Scientist: The target is a DNA-deoxyinosine glycosylase from Enterococcaceae, with this sequence: MSLQSGLAPFISEKTEKLILGSAPSIQSLKQQRYYGNKGNQFWKIVFTCLGENDPLDYSKRLALLEKHRIGLWDVYGQFQRQGSMDHQFETTKLNDFSFLNTHPSITTIIANGHTAYQAALTIPEIESFPLIKCGSTSGANNGQHKKRLAEWQQALTMSI

The starting design is a 64-residue minibinder: QAEKFFEELQKLAKIMDKKRFLKFLKKMIKRFEKSVKNGEDSENYRQIIKFMKKLIKKLKKKNR

Backbone model:
Amino acid sequence: MSLQSGLAPFISEKTEKLILGSAPSIQSLKQQRYYGNKGNQFWKIVFTCLGENDPLDYSKRLALLEKHRIGLWDVYGQFQRQGSMDHQFETTKLNDFSFLNTHPSITTIIANGHTAYQAALTIPEIESFPLIKCGSTSGANNGQHKKRLAEWQQALTMSI
Amino acid sequence: QAEKFFEELQKLAKIMDKKRFLKFLKKMIKRFEKSVKNGEDSENYRQIIKFMKKLIKKLKKKNR
Repeated sequence: MSLQSGLAPFISEKTEKLILGSAPSIQSLKQQRYYGNKGNQFWKIVFTCLGENDPLDYSKRLALLEKHRIGLWDVYGQFQRQGSMDHQFETTKLNDFSFLNTHPSITTIIANGHTAYQAALTIPEIESFPLIKCGSTSGANNGQHKKRLAEWQQALTMSI
Repeated sequence: QAEKFFEELQKLAKIMDKKRFLKFLKKMIKRFEKSVKNGEDSENYRQIIKFMKKLIKKLKKKNR
């Protein structure tokens, strides 16, 4: 069974907050779009927190993230998984975060969900950054929406 | 502007592991000190450095 590769980072020189998930869903990989799985609430939650209307168009979504100096990536760069759920991982390899040592603008790392948070704790380059755990935007976490919305609001409005 | 930065540090202190927070403070002090040396000087930067140094000293006295 071959390893699957994750998505390219959405990071610019102006990125201030970097959001890390674990790895893309099957639908996100097929689309080559972050959080492309229909049930995932990422775009709804984040744009609510930023006071933006969701344009629905993916390139416009990315432009709004860039306007707010928000980047996207995942902690796993290569992985083998039977499905799209975090408990289904069989093999994982972390992305290379050495660029954080010299990045001019990133001040804060936001982990989307428990798996991303736990993996990020093991990454030496993240050790000196604020690492904020937010409730997963997965549809499986919809029962905790009030709590996760508050967590995302706090993380996305922080100014450091 | 320094007051807003202090407020954000207090929020981070509540949610970060203390060991990680101390490493973050040391990193931020280095960045602000480099900016001051490079002529990007402001009274706010000096106040921020002083506050962070005080906070490190205080946290180390709590057996962290």

Which site are we looking at?

Colleague: It takes in target residues I126 to I132, running from helix through loop to strand, and the end of the target's chain, Q154 to I160. Every structure and binding outcome here is computed rather than measured. The starting design has no reliable predicted placement on the target. Each step makes substitutions in the best binder so far, the parent, and is compared with it.

Scientist: What's the verdict on I15N+R20V?

Colleague: Unfavourable, with weaker predicted binding. Helix 1 loses a hydrophobic side chain and helix 2 a positive charge, but without a dependable pose, contacts can't explain the result.

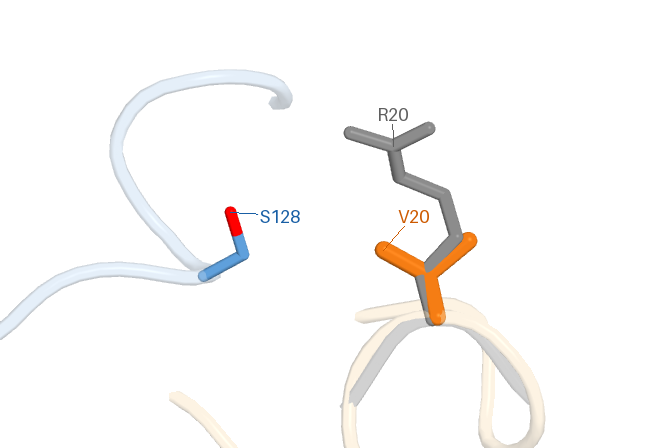
R20V near target S128, with the old binder laid onto the new pose, the old side chain gray, the new one orange and the target blue. The close-ups each come from a single predicted structure, whose polar contacts are dashed; the text goes by what most predictions agree on, which may be fewer bonds.

Scientist: True or false: K23H makes it a weaker binder.

Colleague: False; its predicted binding barely shifts. Histidine replaces a flexible, charged lysine in helix 2, the placement remains uncertain, and the parent stays.

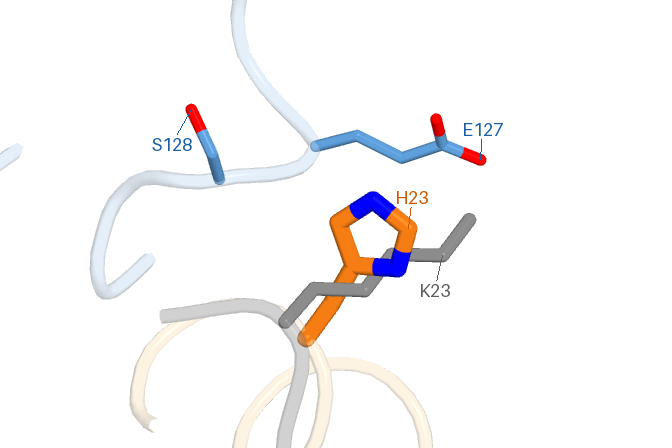
K23H with target E127 and S128.

Scientist: With E8R+K11Y+F24H+K27G, does the binder become less sticky toward the target?

Colleague: Yes, it's predicted to be less sticky. Glycine may destabilize helix 2, but the substitutions can't be separated, and there is no trustworthy pose.

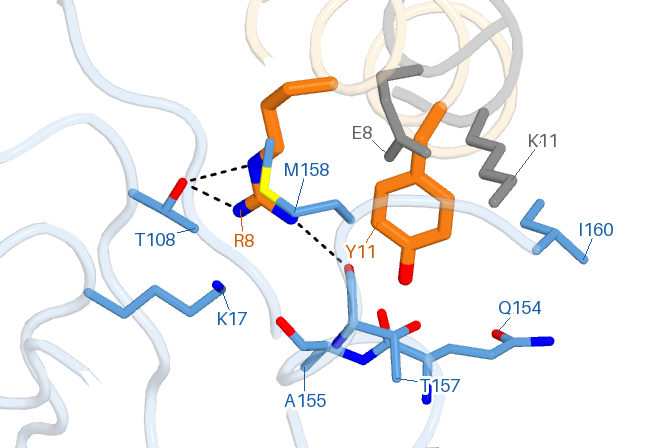
E8R and K11Y with target residues including Q154, T157, M158 and I160.

Scientist: What's the verdict on M28E?

Colleague: Unfavourable: computed binding weakens. A charge in place of this helix 2 methionine might disturb the binder's own packing, though no reliable contacts support that guess.

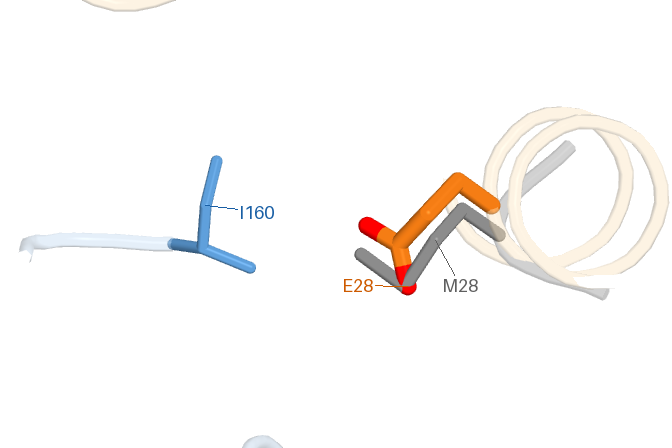
M28E with target I160.

Scientist: True or false: F5W weakens binding.

Colleague: False; the prediction hardly moves. A larger aromatic ring in helix 1 leaves the pose unsettled and isn't kept.

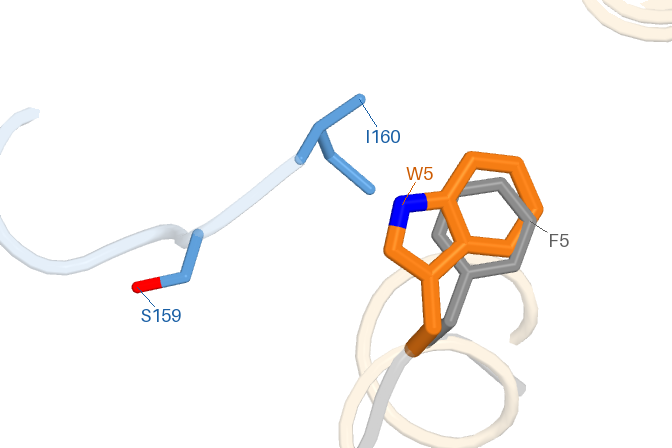
F5W with target S159 and I160.

Scientist: Does L9M make the binder less sticky?

Colleague: No, it's modelled as about equally sticky. This hydrophobic exchange in helix 1 doesn't resolve the placement, so leucine stays.

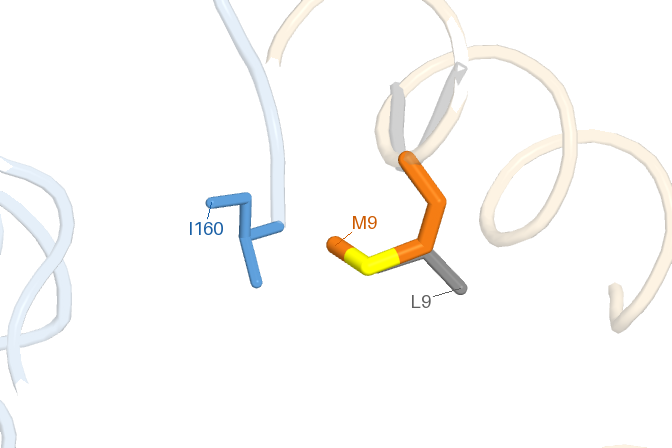
L9M with target I160.

Scientist: Your verdict on F5Y+M16N+R20Y+K27E?

Colleague: Unfavourable, with weaker binding expected. The binder's loop loses a methionine and helix 2 loses positive charge. With neither pose dependable, the cause is unclear.

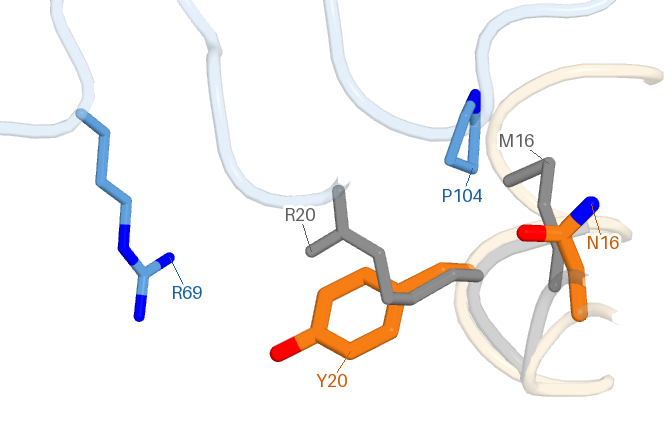
R20Y and M16N with target R69 and P104, the old binder laid onto the new pose.

Scientist: True or false: I15P gives a weaker binder.

Colleague: True, it's predicted to be weaker. Proline lacks the backbone hydrogen that helices use for bonding, so it may distort the end of helix 1. Placement remains uncertain.

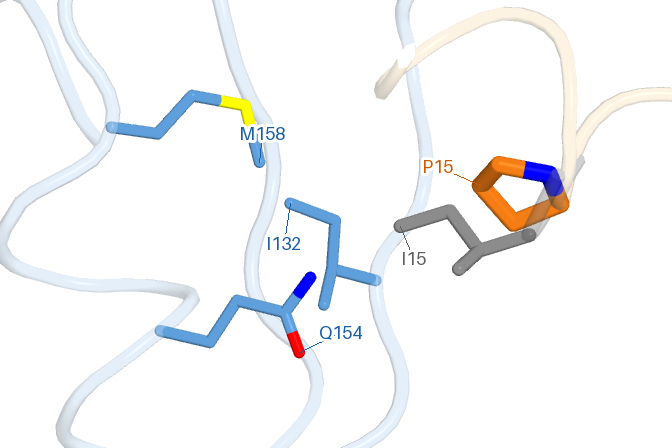
I15P with target I132, Q154 and M158.

Scientist: Is the E8L variant less sticky?

Colleague: Yes, less sticky in the prediction. Replacing this helix 1 glutamate with a hydrophobic side chain yields no convincing pose. The starting design is still the parent.

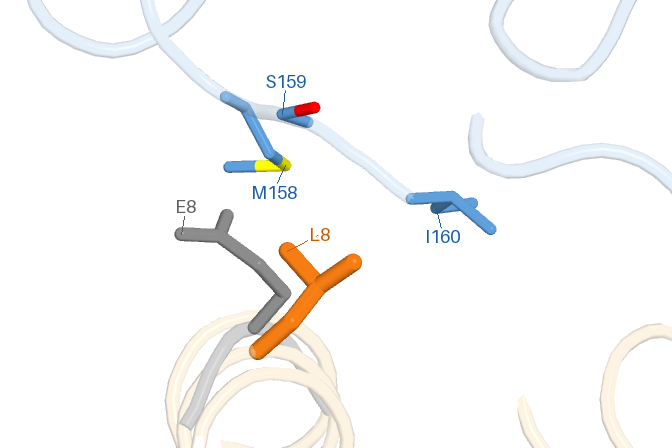
E8L with target M158, S159 and I160.

Scientist: What's the verdict on E8S?

Colleague: Favourable: predicted binding improves, and this becomes the parent. A credible pose appears, with binder S8 nestled against target M158 and I160 and hydrogen-bonded to the backbone of S159. Since leucine also removes the charge yet fares worse, I infer that this spot suits something small and polar.

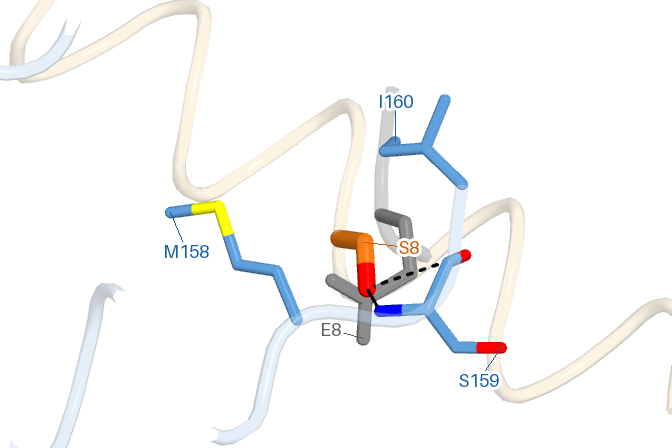
E8S with target M158, S159 and I160.

Scientist: True or false: I15V+K23N weakens binding.

Colleague: True, computed binding weakens, so the pair is dropped. In the parent, binder I15 rests on target I132, and binder K23 forms a salt bridge with target E127. The variant has no reliable pose. Valine's shorter reach, asparagine's lack of charge, or both could be responsible.

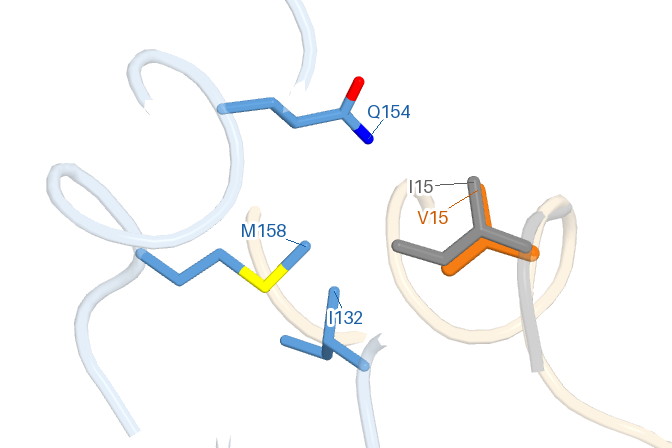
I15V with target I132, Q154 and M158.

Scientist: With F24W, does the binder become less sticky?

Colleague: No, it's predicted to become stickier, and W24 is carried forward. In helix 2, phenylalanine lies against target P130. Tryptophan keeps that contact, reaches target F129 and I160, and hydrogen-bonds to the backbone of S128. Its broader ring seems to bridge the two parts of the site. Elsewhere, binder I15 gains contact with target M158, while binder K23 loses its salt bridge.

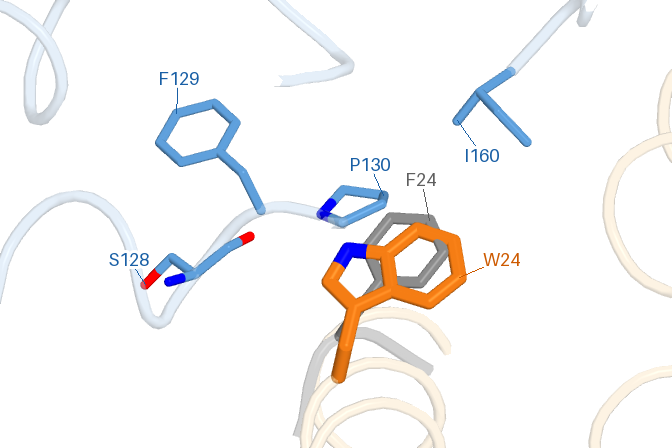
F24W with target S128, F129, P130 and I160.

Scientist: What's the verdict on L9M+R20K+K27A+R31N?

Colleague: Strongly unfavourable, with far weaker predicted binding, so the parent stands. Its L9, K27 and R31 only graze the target, whereas its R20 hydrogen-bonds to the backbone of target I126 and F129 and lies against L131. The variant loses its dependable pose. I suspect R20K, since lysine can't reproduce arginine's spread of hydrogen-bond donors, but it isn't tested alone.

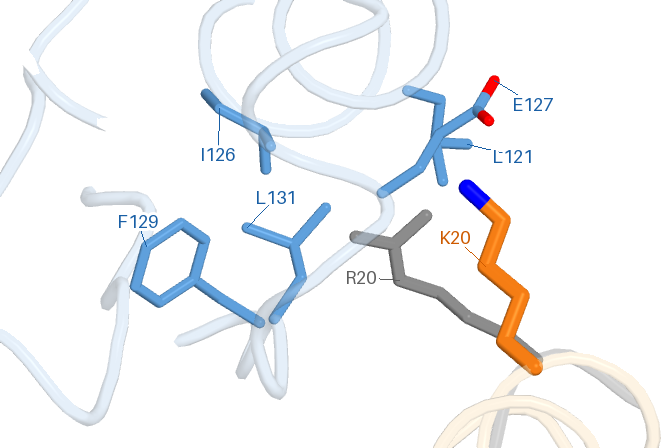
R20K with target L121, I126, E127, F129 and L131, the variant laid onto the earlier design's pose.

Scientist: True or false: K11T+K23R makes a weaker binder.

Colleague: False, it's modelled as stronger and becomes the parent. In helix 1, K11 only brushes target Q154, T157 and M158, while the compact threonine settles against Q154 and M158. Binder R23 restores the salt bridge to target E127, which the lysine now scarcely reaches, although binder I15 loses contact with target M158. Either substitution, or both, could supply the gain.

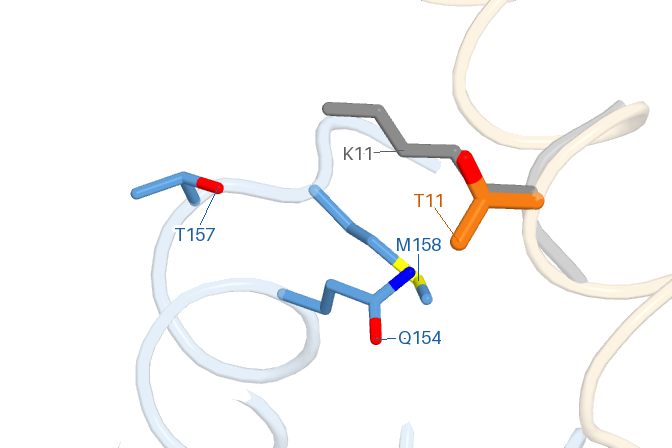
K11T with target Q154, T157 and M158.

Scientist: Does F5I leave the binder less sticky?

Colleague: Yes, it's expected to be less sticky, and isn't kept. Binder F5 sits against target I160; isoleucine loses that contact and just skims target S159. An aromatic ring's reach seems to matter more than hydrophobicity alone.

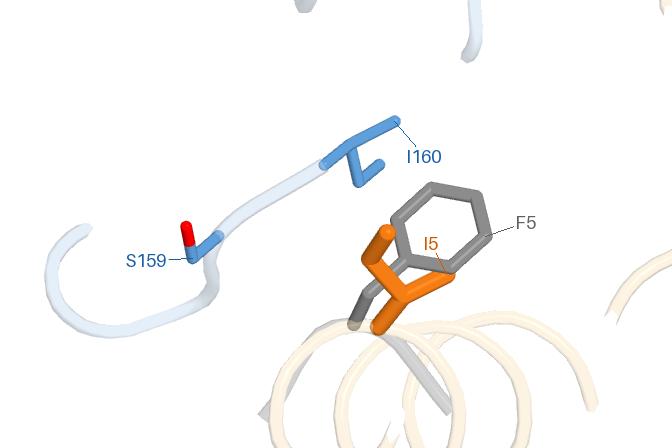
F5I with target S159 and I160.

Scientist: Your verdict on A2L+F5Y+K27R+F32S?

Colleague: Favourable: computed binding improves, making this the parent. Binder Y5 preserves the ring's contact with target I160. Binder R27 hydrogen-bonds to the backbone of target E127, where lysine only grazes E127 and S128. Binder positions 2 and 32 have no lasting target contact before or after. The new hydrogen bond is a plausible contributor, but no substitution is isolated.

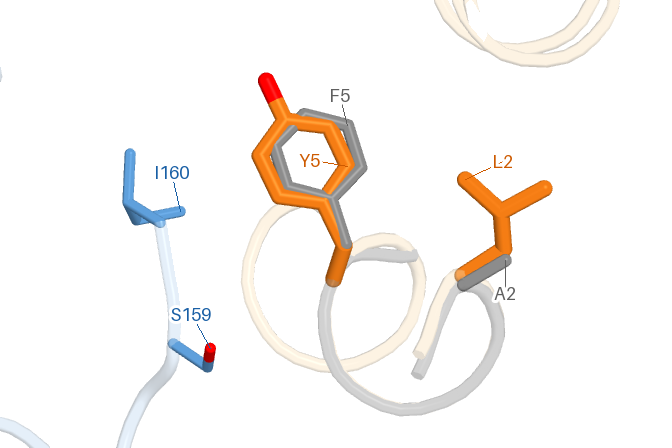
F5Y and A2L with target S159 and I160.

Scientist: True or false: W24V weakens binding.

Colleague: True, predicted binding weakens, so tryptophan stays. Valine touches target S128, F129 and P130, but loses the backbone hydrogen bond to S128 and the contact with I160. Binder R27 gains contact with target F129, while binder R20 loses a salt bridge to target E127. Like phenylalanine, valine apparently lacks tryptophan's combination of reach and hydrogen bonding.

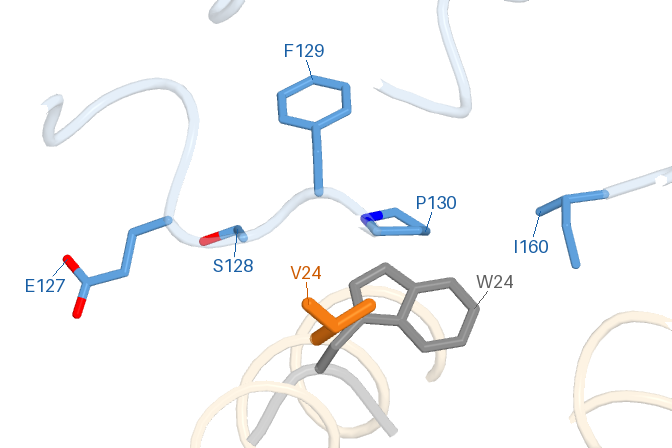
W24V with target E127, S128, F129, P130 and I160.

Scientist: Which design comes out best?

Colleague: The one carrying A2L+F5Y+E8S+K11T+K23R+F24W+K27R+F32S. It's predicted to bind far better than the start, with a confidently modelled interface: QLEKYFESLQTLAKIMDKKRFLRWLKRMIKRSEKSVKNGEDSENYRQIIKFMKKLIKKLKKKNR

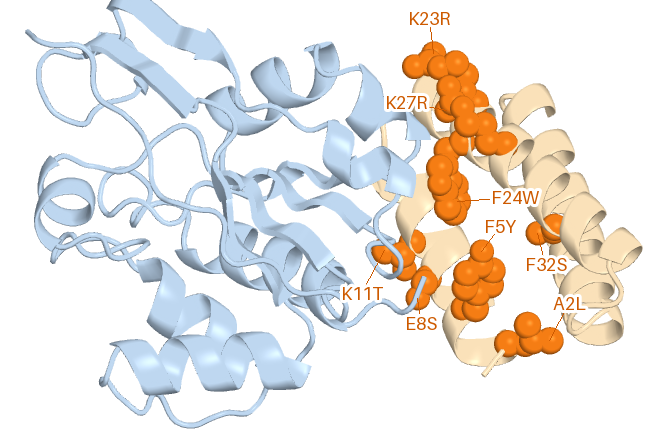
The whole final complex, with the target pale blue, the binder pale orange and side chains that differ from the start as orange spheres.

Scientist: So what does this target want from a binder?

Colleague: The predictions favour hydrogen bonds to its exposed backbone, arranged around a hydrophobic patch. On binder helix 1, they favour a small polar serine at 8 and an aromatic ring at 5, both against the target's tail. Binder K4 bonds to the backbone of target T157, and binder T11 meets target Q154 and M158. Between them, the binder's hydrophobic L12, I15 and loop residue M16 cover target P130, I132, M158 and I160.

On helix 2, they favour tryptophan at 24, spanning target P130 and I160 while bonding to the backbone of S128. Arginines at binder positions 20, 23 and 27 engage target E127 and the nearby backbone, though their individual contributions are untested. The clearest evidence is for binder S8 and W24, each an improvement on its own.

The predictions argue against glutamate or leucine at binder position 8, isoleucine at 5, valine at 24, proline at 15 and glutamate at 28. Every combination that replaces binder R20 also fares worse, so keeping that arginine is the cautious choice.